Q: The target is LXG domain-containing protein from Paenibacillus, and the binder is a small designed protein.
Target sequence: MSSLIVIARNLNDSLTDYTTIHDGIFKKTLRKTVPIPFLFKAINFQELEQKLQTVHNDLSRYKTQVNDIRQSGSEDINKCNIFIEYVDKLIYAVQLLQGITRNLFLKSQGDNTYKLSEHTELVKRYETAVDAYYSLGDKMNSVFS
Starting binder sequence: MSEEEKKLIAESIKKLLKFIAKLKKAAEKLGIDTEPFEELEEAAKELQAEGGDPEILDLLWIAAVNLGAYVKKPARRKRKKKSFAGRSESR

Predicted starting complex, target first:
Amino acid sequence: MSSLIVIARNLNDSLTDYTTIHDGIFKKTLRKTVPIPFLFKAINFQELEQKLQTVHNDLSRYKTQVNDIRQSGSEDINKCNIFIEYVDKLIYAVQLLQGITRNLFLKSQGDNTYKLSEHTELVKRYETAVDAYYSLGDKMNSVFS
Amino acid sequence: MSEEEKKLIAESIKKLLKFIAKLKKAAEKLGIDTEPFEELEEAAKELQAEGGDPEILDLLWIAAVNLGAYVKKPARRKRKKKSFAGRSESR
Repeated sequence: MSSLIVIARNLNDSLTDYTTIHDGIFKKTLRKTVPIPFLFKAINFQELEQKLQTVHNDLSRYKTQVNDIRQSGSEDINKCNIFIEYVDKLIYAVQLLQGITRNLFLKSQGDNTYKLSEHTELVKRYETAVDAYYSLGDKMNSVFS
Repeated sequence: MSEEEKKLIAESIKKLLKFIAKLKKAAEKLGIDTEPFEELEEAAKELQAEGGDPEILDLLWIAAVNLGAYVKKPARRKRKKKSFAGRSESR
């Protein structure tokens, strides 16, 4: 099994972790007895932020590994290029999500400087970044499935 | 609170309820559990009835924007092995 295929499997596992974190940040988890002012306090943003940093670190490592493989010439350069383009887009989406997560944490602690209009704009940018790596997903699947 | 502020809050709550309804419909199409959307809708209706505390309205709007992100992205396909592509929007 090529080292590039192994790295692609690790990326796929990290993508699963990322989607779980995304859902944990954005899915409102309600208990019907929780008062609205405490809505965001039930979400453990500190834990989600730590998990998201681990994903970011792992993605950066995969990019470095594939860059080294590409420069060595030991694997198909087209597959390496596709991988790196996908991971770059995914890292950018993760970076935006890290910023959103930090802002929601501060909001949950009573910081009123983070405004709805700013949140809406950051979420829109994040969704655009997600679309960017999604658009490469079929290419990744065809190369690494 | 000024009469103009009360009008703006009431209009914002109406817009919030419309937005939640749209998200709930999108969630139904995708087979996503609608309970979070129904709970947010109930909270918005309670705010409407209680006279519209703007701090609560801010929290509800942020929660609604978050649910929008949850509905849209990023799901993994259940039937096949994990995919690098996201959830297909139906059309």
Every structure and every verdict here is a prediction model's reading of the interface, not a laboratory measurement. Trial 1 makes two replacements in the starting design: Ala43 to Ile in helix 2 and Asp58 to Gln in helix 3. How does it fare?

A: It is strongly disfavored by the calculation, so the starting design remains the current lead. In that lead, binder Ala43 sits against target Ile36, and binder Asp58 forms a salt bridge with target Lys107. With both replacements the model cannot settle on a pose, so there are no new contacts to read. Gln is neutral and cannot keep the salt bridge, which may contribute, but the bulkier Ile43 arrives with it and the two effects cannot be separated.

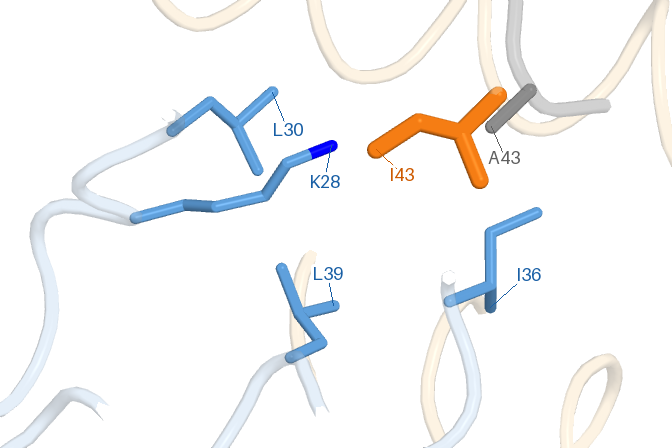
Ala43 to Ile, with the old side chain in gray, the new one in orange and target residues Lys28, Leu30, Ile36 and Leu39 in blue; the variant is laid onto the earlier design's pose. Throughout, dashed lines are the polar contacts of just the one model drawn; the text counts only contacts that most of the models share.

Q: Trial 2 turns to the middle of helix 3, with Asn66 to Val and Ala69 to Lys. What happens?

A: This pair is also strongly disfavored, and the lead is unchanged. Binder Asn66 packs against target Phe26 and hydrogen-bonds to target His119. Ala69 lies against Phe26 too, while its backbone hydrogen-bonds to target His22. The variant gives no trustworthy pose. Val has no polar group to replace Asn66's hydrogen bond, and Lys69 puts a long charged chain where a small one met an aromatic ring; either could plausibly hurt.

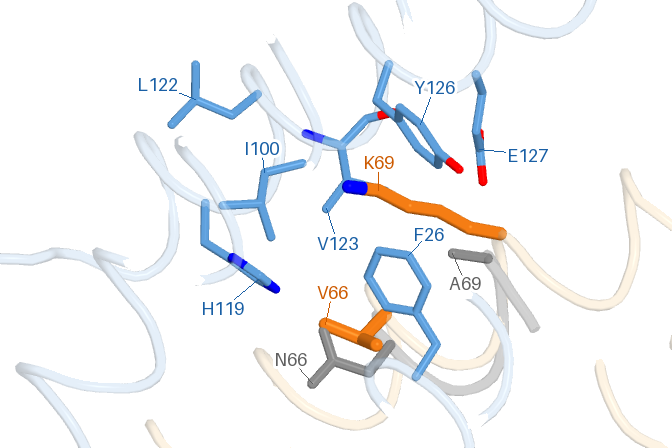
Asn66 to Val and Ala69 to Lys, laid onto the earlier design's pose, near target residues Phe26, His119, Val123 and Glu127.

Q: Trial 3 shortens two side chains: Glu39 to Asp in helix 2 and Ile56 to Val in helix 3. Does the calculation care?

A: Hardly: the pair is neither favored nor disfavored, and the current lead stays. Glu39 packs against target Leu30, whereas Asp39 only grazes it. Ile56 touches target Ile36 and Pro37; Val56 keeps Ile36 but loses Pro37. Elsewhere, binder Leu59 picks up target Lys107. The likely reading is that Val, still greasy, preserves enough of the contact with Ile36.

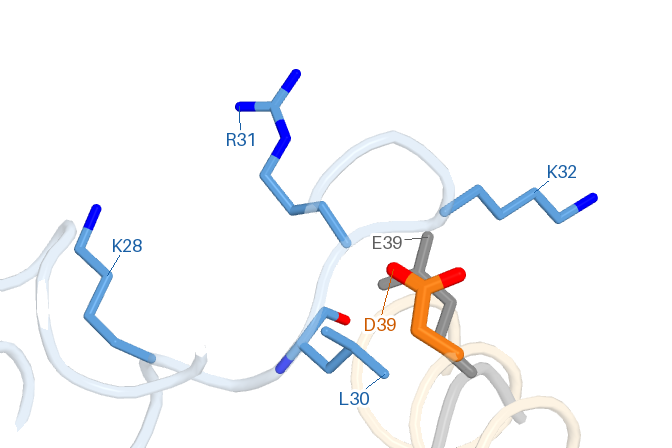
Glu39 to Asp, near target residues Lys28, Leu30, Arg31 and Lys32.

Q: Trial 4 places charges in helix 3, through Leu67 to Asp and Ala69 to Arg. What is the verdict?

A: Strongly disfavored; neither replacement is carried forward. Leu67 makes only slight contact with target Phe26, Lys27 and Lys28, so it has little to lose. Ala69 has more: its packing on Phe26 and its backbone hydrogen bond to His22. No reliable pose emerges. Arg69, like Lys69 in trial 2, is large and charged beside Phe26, a plausible problem, though Asp67 may share the blame.

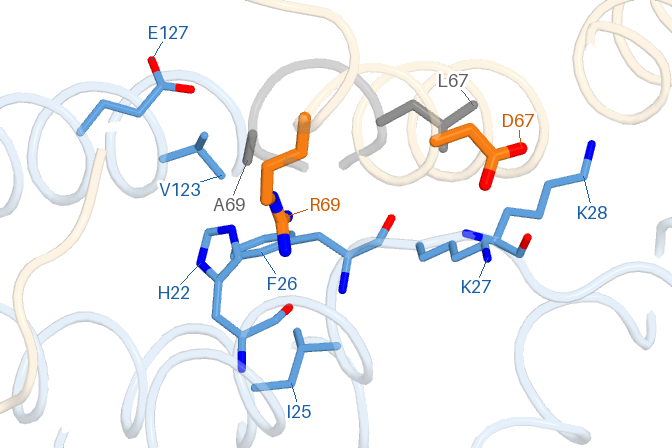
Leu67 to Asp and Ala69 to Arg, laid onto the earlier design's pose, near target residues His22, Phe26, Lys27, Lys28 and Glu127.

Q: Trial 5 combines Leu40 to Ile in helix 2 with Lys82 to Val in the loop before helix 4. Better or worse?

A: Neither; the calculation rates it level with the current lead, which stays in place. Leu40 packs on target Lys28, while Ile40 just brushes Leu30. Lys82 packs on target Asn12 and forms a salt bridge with Asp13; uncharged Val82 cannot, and makes only light contact with Asn12 and Asn141. Binder Ser83 and Phe84 lose some contacts as well. The contacts don't explain why these losses cost so little.

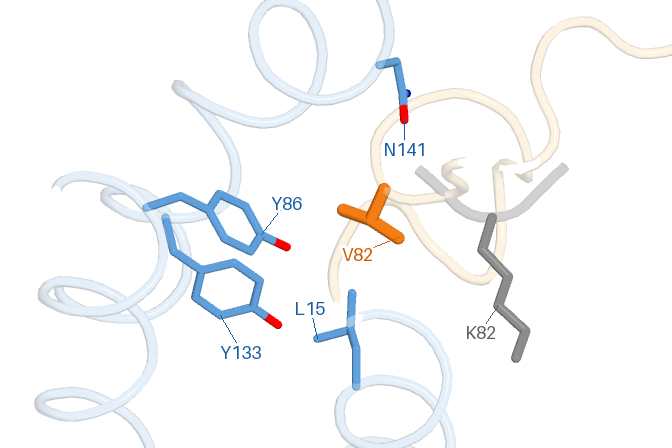
Lys82 to Val, with the old binder laid onto the new pose, near target residues Leu15, Tyr86, Tyr133 and Asn141.

Q: Trial 6 changes Asn66 to Phe and, in the loop, Ser83 to Lys. How is that scored?

A: The calculation strongly disfavors it, and the lead holds. Asn66 again stands to lose its hydrogen bond to target His119, and Ser83 its hydrogen bond to target Asn141. The model finds no dependable arrangement for the variant. Phe is much larger than Asn and cannot make that side-chain hydrogen bond, which may matter here, but Lys83 changes at the same time.

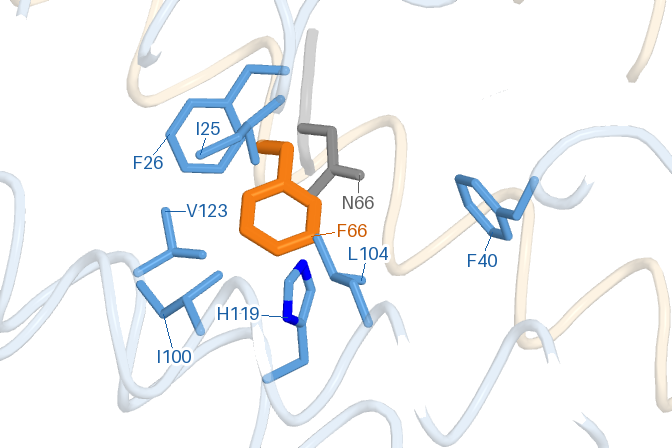
Asn66 to Phe, laid onto the earlier design's pose, near target residues Phe26, Phe40, Leu104, His119 and Val123.

Q: Trial 7 tries Asn66 to Leu with Ala69 to Tyr. Do larger, greasier side chains help?

A: No, the pair is strongly disfavored, so the lead is kept. Here the new contacts can be read. Leu66 still packs on target Phe26 and His119 but has lost the hydrogen bond to His119. Tyr69 reaches His22, Phe26, Val123, Tyr126 and Glu127, far more than Ala69 touches. More contact is evidently not enough; the missing polar partner for His119 is one possible cost.

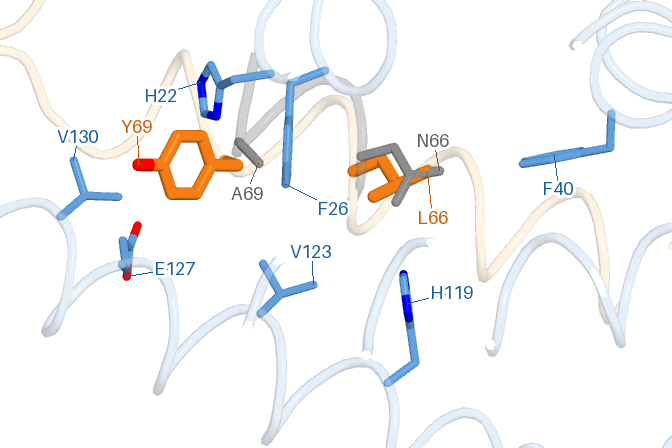
Asn66 to Leu and Ala69 to Tyr, near target residues His22, Phe26, His119, Val123 and Glu127.

Q: Trial 8 works near the end of helix 3, with Lys73 to Val and Lys81 to His. What changes?

A: Overall, nothing: the result is about even, and the current lead stays. Lys73 packs on target His22, Val130 and Tyr134, pairs with Asp131 in a salt bridge, and hydrogen-bonds to His22 through its backbone. Val73 keeps only the packing on His22. Position 81 has little contact either way. Binder Lys80 gains Tyr134 and Phe84's backbone gains a hydrogen bond to Asn12, which may offset the loss.

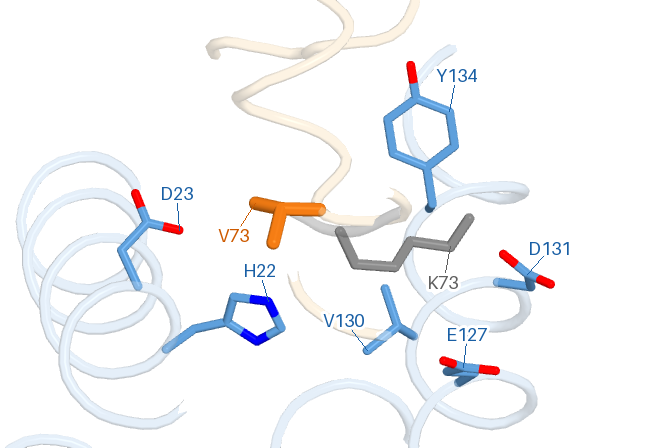
Lys73 to Val, near target residues His22, Asp23, Val130, Asp131 and Tyr134.

Q: Trial 9 brings back Ile56 to Val, now with Asn66 to Ser. Is this pair any different?

A: It is rated on a par with the current lead, so it is not adopted. Val56 again keeps target Ile36 and gives up Pro37. Ser66 retains both the packing on target Phe26 and the hydrogen bond to His119. Ser is small and polar like Asn, which probably explains why this change is tolerated.

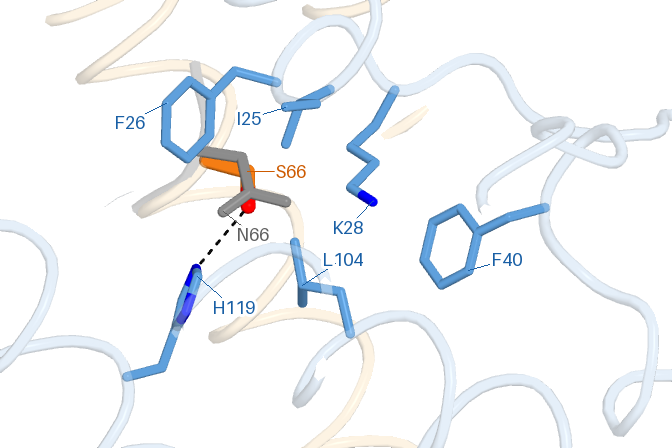
Asn66 to Ser, near target residues Phe26, Phe40, Leu104 and His119.

Q: Trial 10 replaces Leu40 with Thr and Asp58 with Trp. What does the model say?

A: It strongly disfavors the pair, and the lead is unchanged. Thr40 barely meets target Leu30, where Leu40 packed on Lys28. Trp58 lies against target Lys107 and Tyr114, but the salt bridge Asp58 made with Lys107 is gone. Losing a negative charge beside a Lys is a reasonable suspect, though Thr40 could contribute.

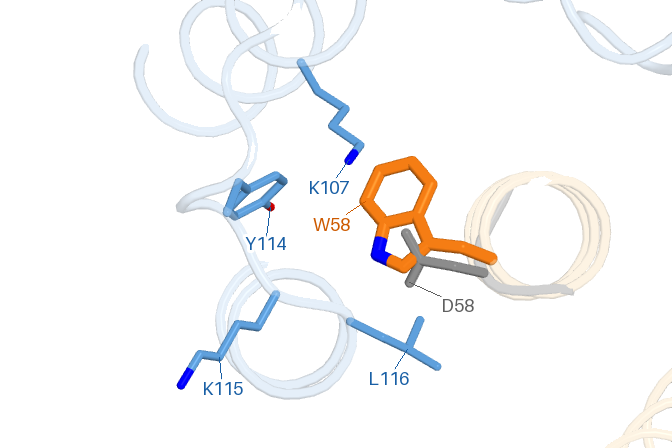
Asp58 to Trp, near target residues Lys107, Tyr114, Lys115 and Leu116.

Q: Trial 11 changes Pro74 to Glu and Lys80 to Ala, both in helix 3. How does it come out?

A: It is favored by the calculation and becomes the current lead, carrying Glu74 and Ala80 forward. The contacts only partly explain this. Pro74 packed on target Tyr18, Thr19, His22 and Tyr134; Glu74 loses all of that and sits near Asp23, which has the same charge. Ala80 gains packing on Tyr134, where Lys80 had no steady contact. Binder Arg76 also shifts, now hydrogen-bonding to the backbone of target Glu127. Neither replacement can be credited alone.

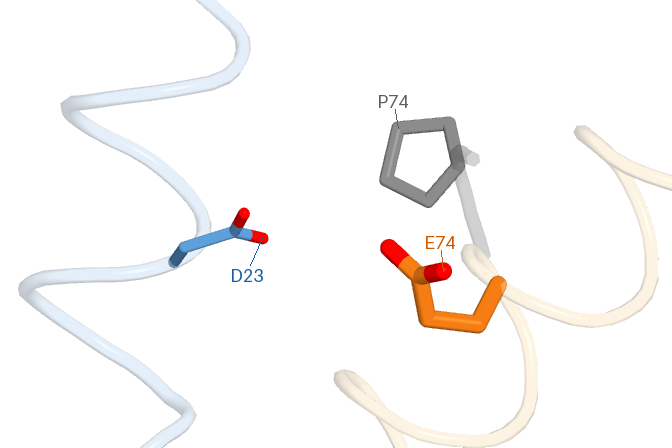
Pro74 to Glu, with the old binder laid onto the new pose, near target residue Asp23.

Q: Starting from that new lead, trial 12 introduces two Tyr residues, Ala43 to Tyr and Phe84 to Tyr, the latter in helix 4. What follows?

A: The pair is strongly disfavored and is dropped. Phe84 is deeply engaged, packing on target Leu11, Asn12, Leu15, Tyr86, Gly137 and Met140, with backbone hydrogen bonds to Gly137 and Asn141. Ala43 touches only Ile36. No convincing pose survives. Tyr adds a polar hydroxyl to a largely greasy contact at 84, but the much bulkier Tyr43 may be equally to blame.

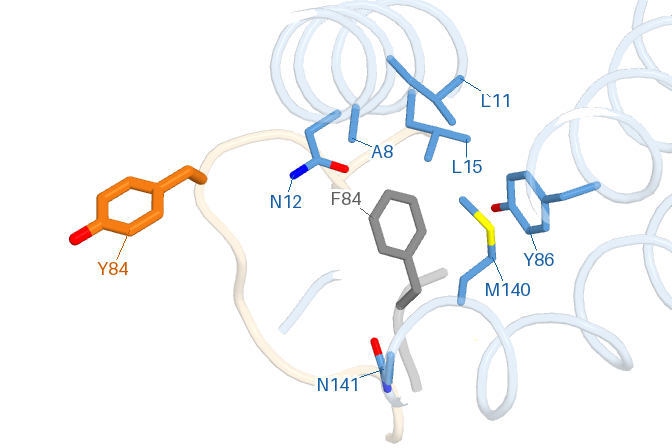
Phe84 to Tyr, laid onto the earlier design's pose, near target residues Leu11, Asn12, Leu15, Tyr86 and Met140.

Q: Trial 13 pairs Asp58 to Glu with Arg77 to Ile, both in helix 3. Any effect?

A: No net effect; the calculation sees it as equivalent, and the current lead stands. Glu58 keeps the salt bridge with target Lys107 and the hydrogen bond to the backbone of Leu116, as expected when the negative charge is preserved. Arg77 only skims target Tyr134, and Ile77 lightly touches Thr19 and Tyr134. Neighboring Lys and Arg residues swap partners without a clear gain.

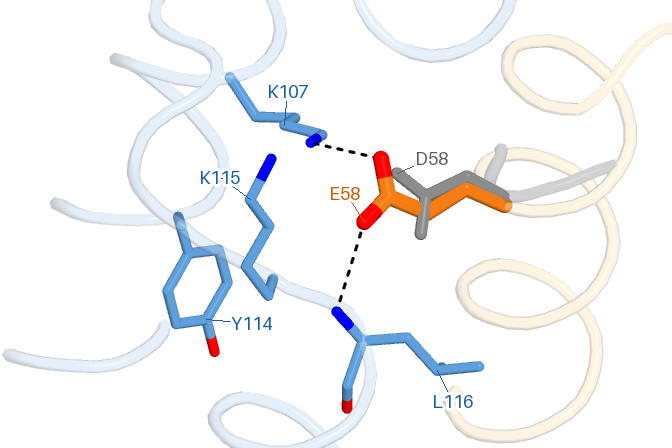
Asp58 to Glu, near target residues Lys107, Tyr114, Lys115 and Leu116.

Q: Trial 14 makes Ile62 to Asp in helix 3 and Phe84 to Met in helix 4. How does it rank?

A: Far below the current lead: it is strongly disfavored, and neither change is kept. Ile62 packs on target Phe40, Lys107, Leu116 and His119, while Phe84 holds the broad contact described in trial 12. The model offers no confident placement. A charged Asp in a mostly greasy spot is a likely liability, but Met84 has also lost the aromatic ring, so the cause is shared.

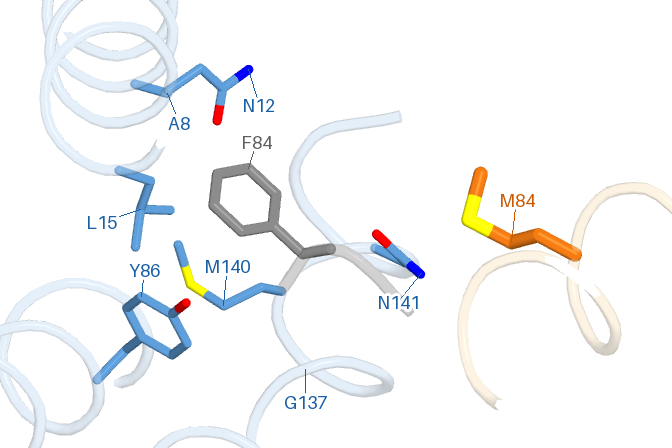
Phe84 to Met, laid onto the earlier design's pose, near target residues Asn12, Leu15, Tyr86, Gly137 and Met140.

Q: Trial 15 returns to Asp58 to Glu, this time with Ser88 to Ala in helix 4. What is the result?

A: It is favored, and this version becomes the current lead with Glu58 and Ala88 in place. Glu58 again keeps both of Asp58's contacts. Ala88 gives up Ser88's side-chain hydrogen bond to target Asn12 but retains packing on Asn12 and Leu15 and the backbone hydrogen bond to Thr16. Binder Arg77 gains a hydrogen bond to Thr19. Less polarity beside Leu15 may help, but the gain belongs to the pair.

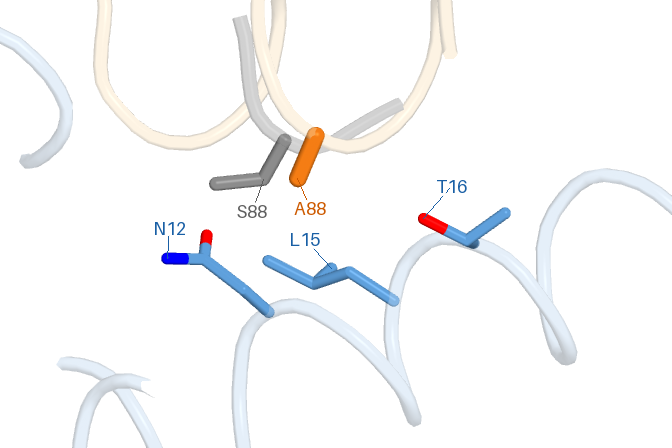
Ser88 to Ala, near target residues Asn12, Leu15 and Thr16.

Q: Trial 16 puts Met at two greasy positions, Ile56 to Met and Phe84 to Met. Does that work?

A: The calculation strongly disfavors it, and the lead is retained. Ile56 packs on target Ile36 and Pro37, and Phe84 on its large patch around Leu11, Leu15 and Tyr86. The pose is lost again. Met is greasy but flexible and not aromatic, so it may fill Phe84's place poorly; Met56 remains a possible contributor.

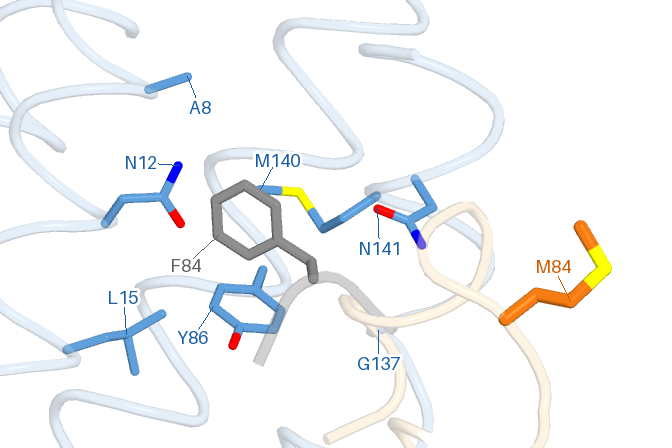
Phe84 to Met, laid onto the earlier design's pose, near target residues Asn12, Leu15, Tyr86, Gly137 and Met140.

Q: Trial 17 makes Glu42 to Asp in helix 2 and Phe84 to Tyr in helix 4. Where does it land?

A: Strongly disfavored, so the current lead is not replaced. Position 42 has no steady target contact before or after, which points suspicion at position 84. There, Tyr84 has lost every steady contact Phe84 made. Binder Glu39, Leu60 and Lys73 each lose a contact too. The added hydroxyl is the only chemical difference between Phe and Tyr, so it is the probable source of trouble.

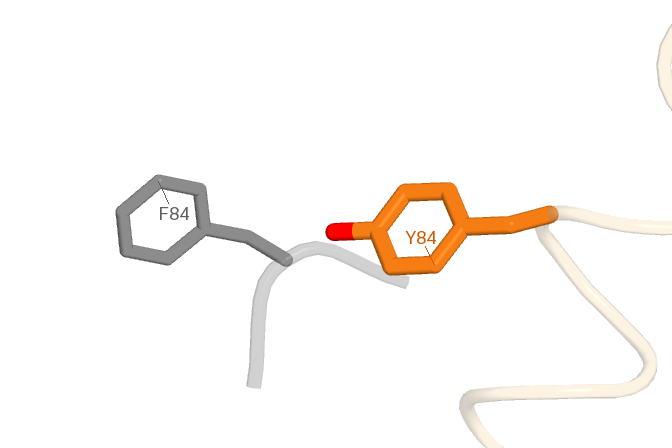
Phe84 to Tyr, with the old binder laid onto the new pose; no target residue is close enough to be drawn.

Q: Which design stands as the overall best?

A: The version from trial 15, which differs from the start by Asp58 to Glu, Pro74 to Glu, Lys80 to Ala and Ser88 to Ala. The calculation strongly favors it over the starting design, with a confident predicted interface.
Final binder sequence: MSEEEKKLIAESIKKLLKFIAKLKKAAEKLGIDTEPFEELEEAAKELQAEGGDPEILELLWIAAVNLGAYVKKEARRKRAKKSFAGRAESR

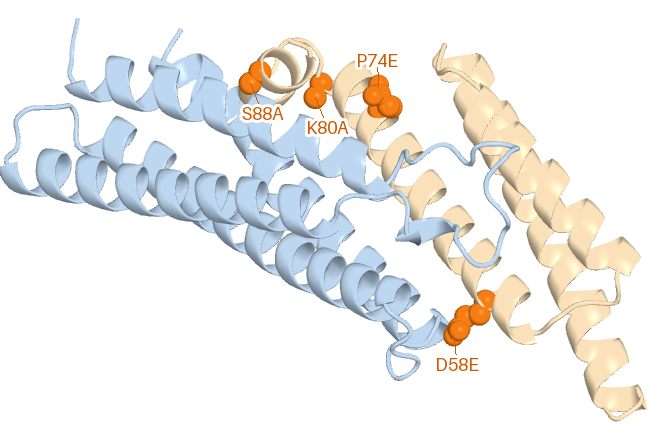
The whole final complex, with the target in pale blue, the binder in pale orange and the side chains that differ from the start as orange spheres.

Q: What, then, does this target want from a binder?

A: The predictions favor an aromatic, purely greasy Phe at binder position 84, against target Leu11, Leu15, Tyr86 and Met140. Tyr and Met there fail in every pairing tried, and the Tyr case with position 42 is the nearest to a clean test. At position 58 they favor a negative charge facing target Lys107: Asp and Glu both serve, while the pairs containing Gln or Trp fail. Position 66 appears to need a small polar side chain that can hydrogen-bond to target His119; Asn and Ser fit, whereas Val, Leu and Phe appear only in failing pairs.

Position 69 is best left as small Ala beside target Phe26, since Lys, Arg and Tyr all coincide with large losses, though always with a partner change. Ile or Val suits position 56 against target Ile36, and a greasy residue at 62 looks safer than Asp. Ala at 80 and 88 and Glu at 74 belong to favored pairs, but their separate contributions are unknown, and Glu74's benefit is not evident from its contacts. Above all, the predictions warn against trading a specific polar or charged partner for sheer bulk.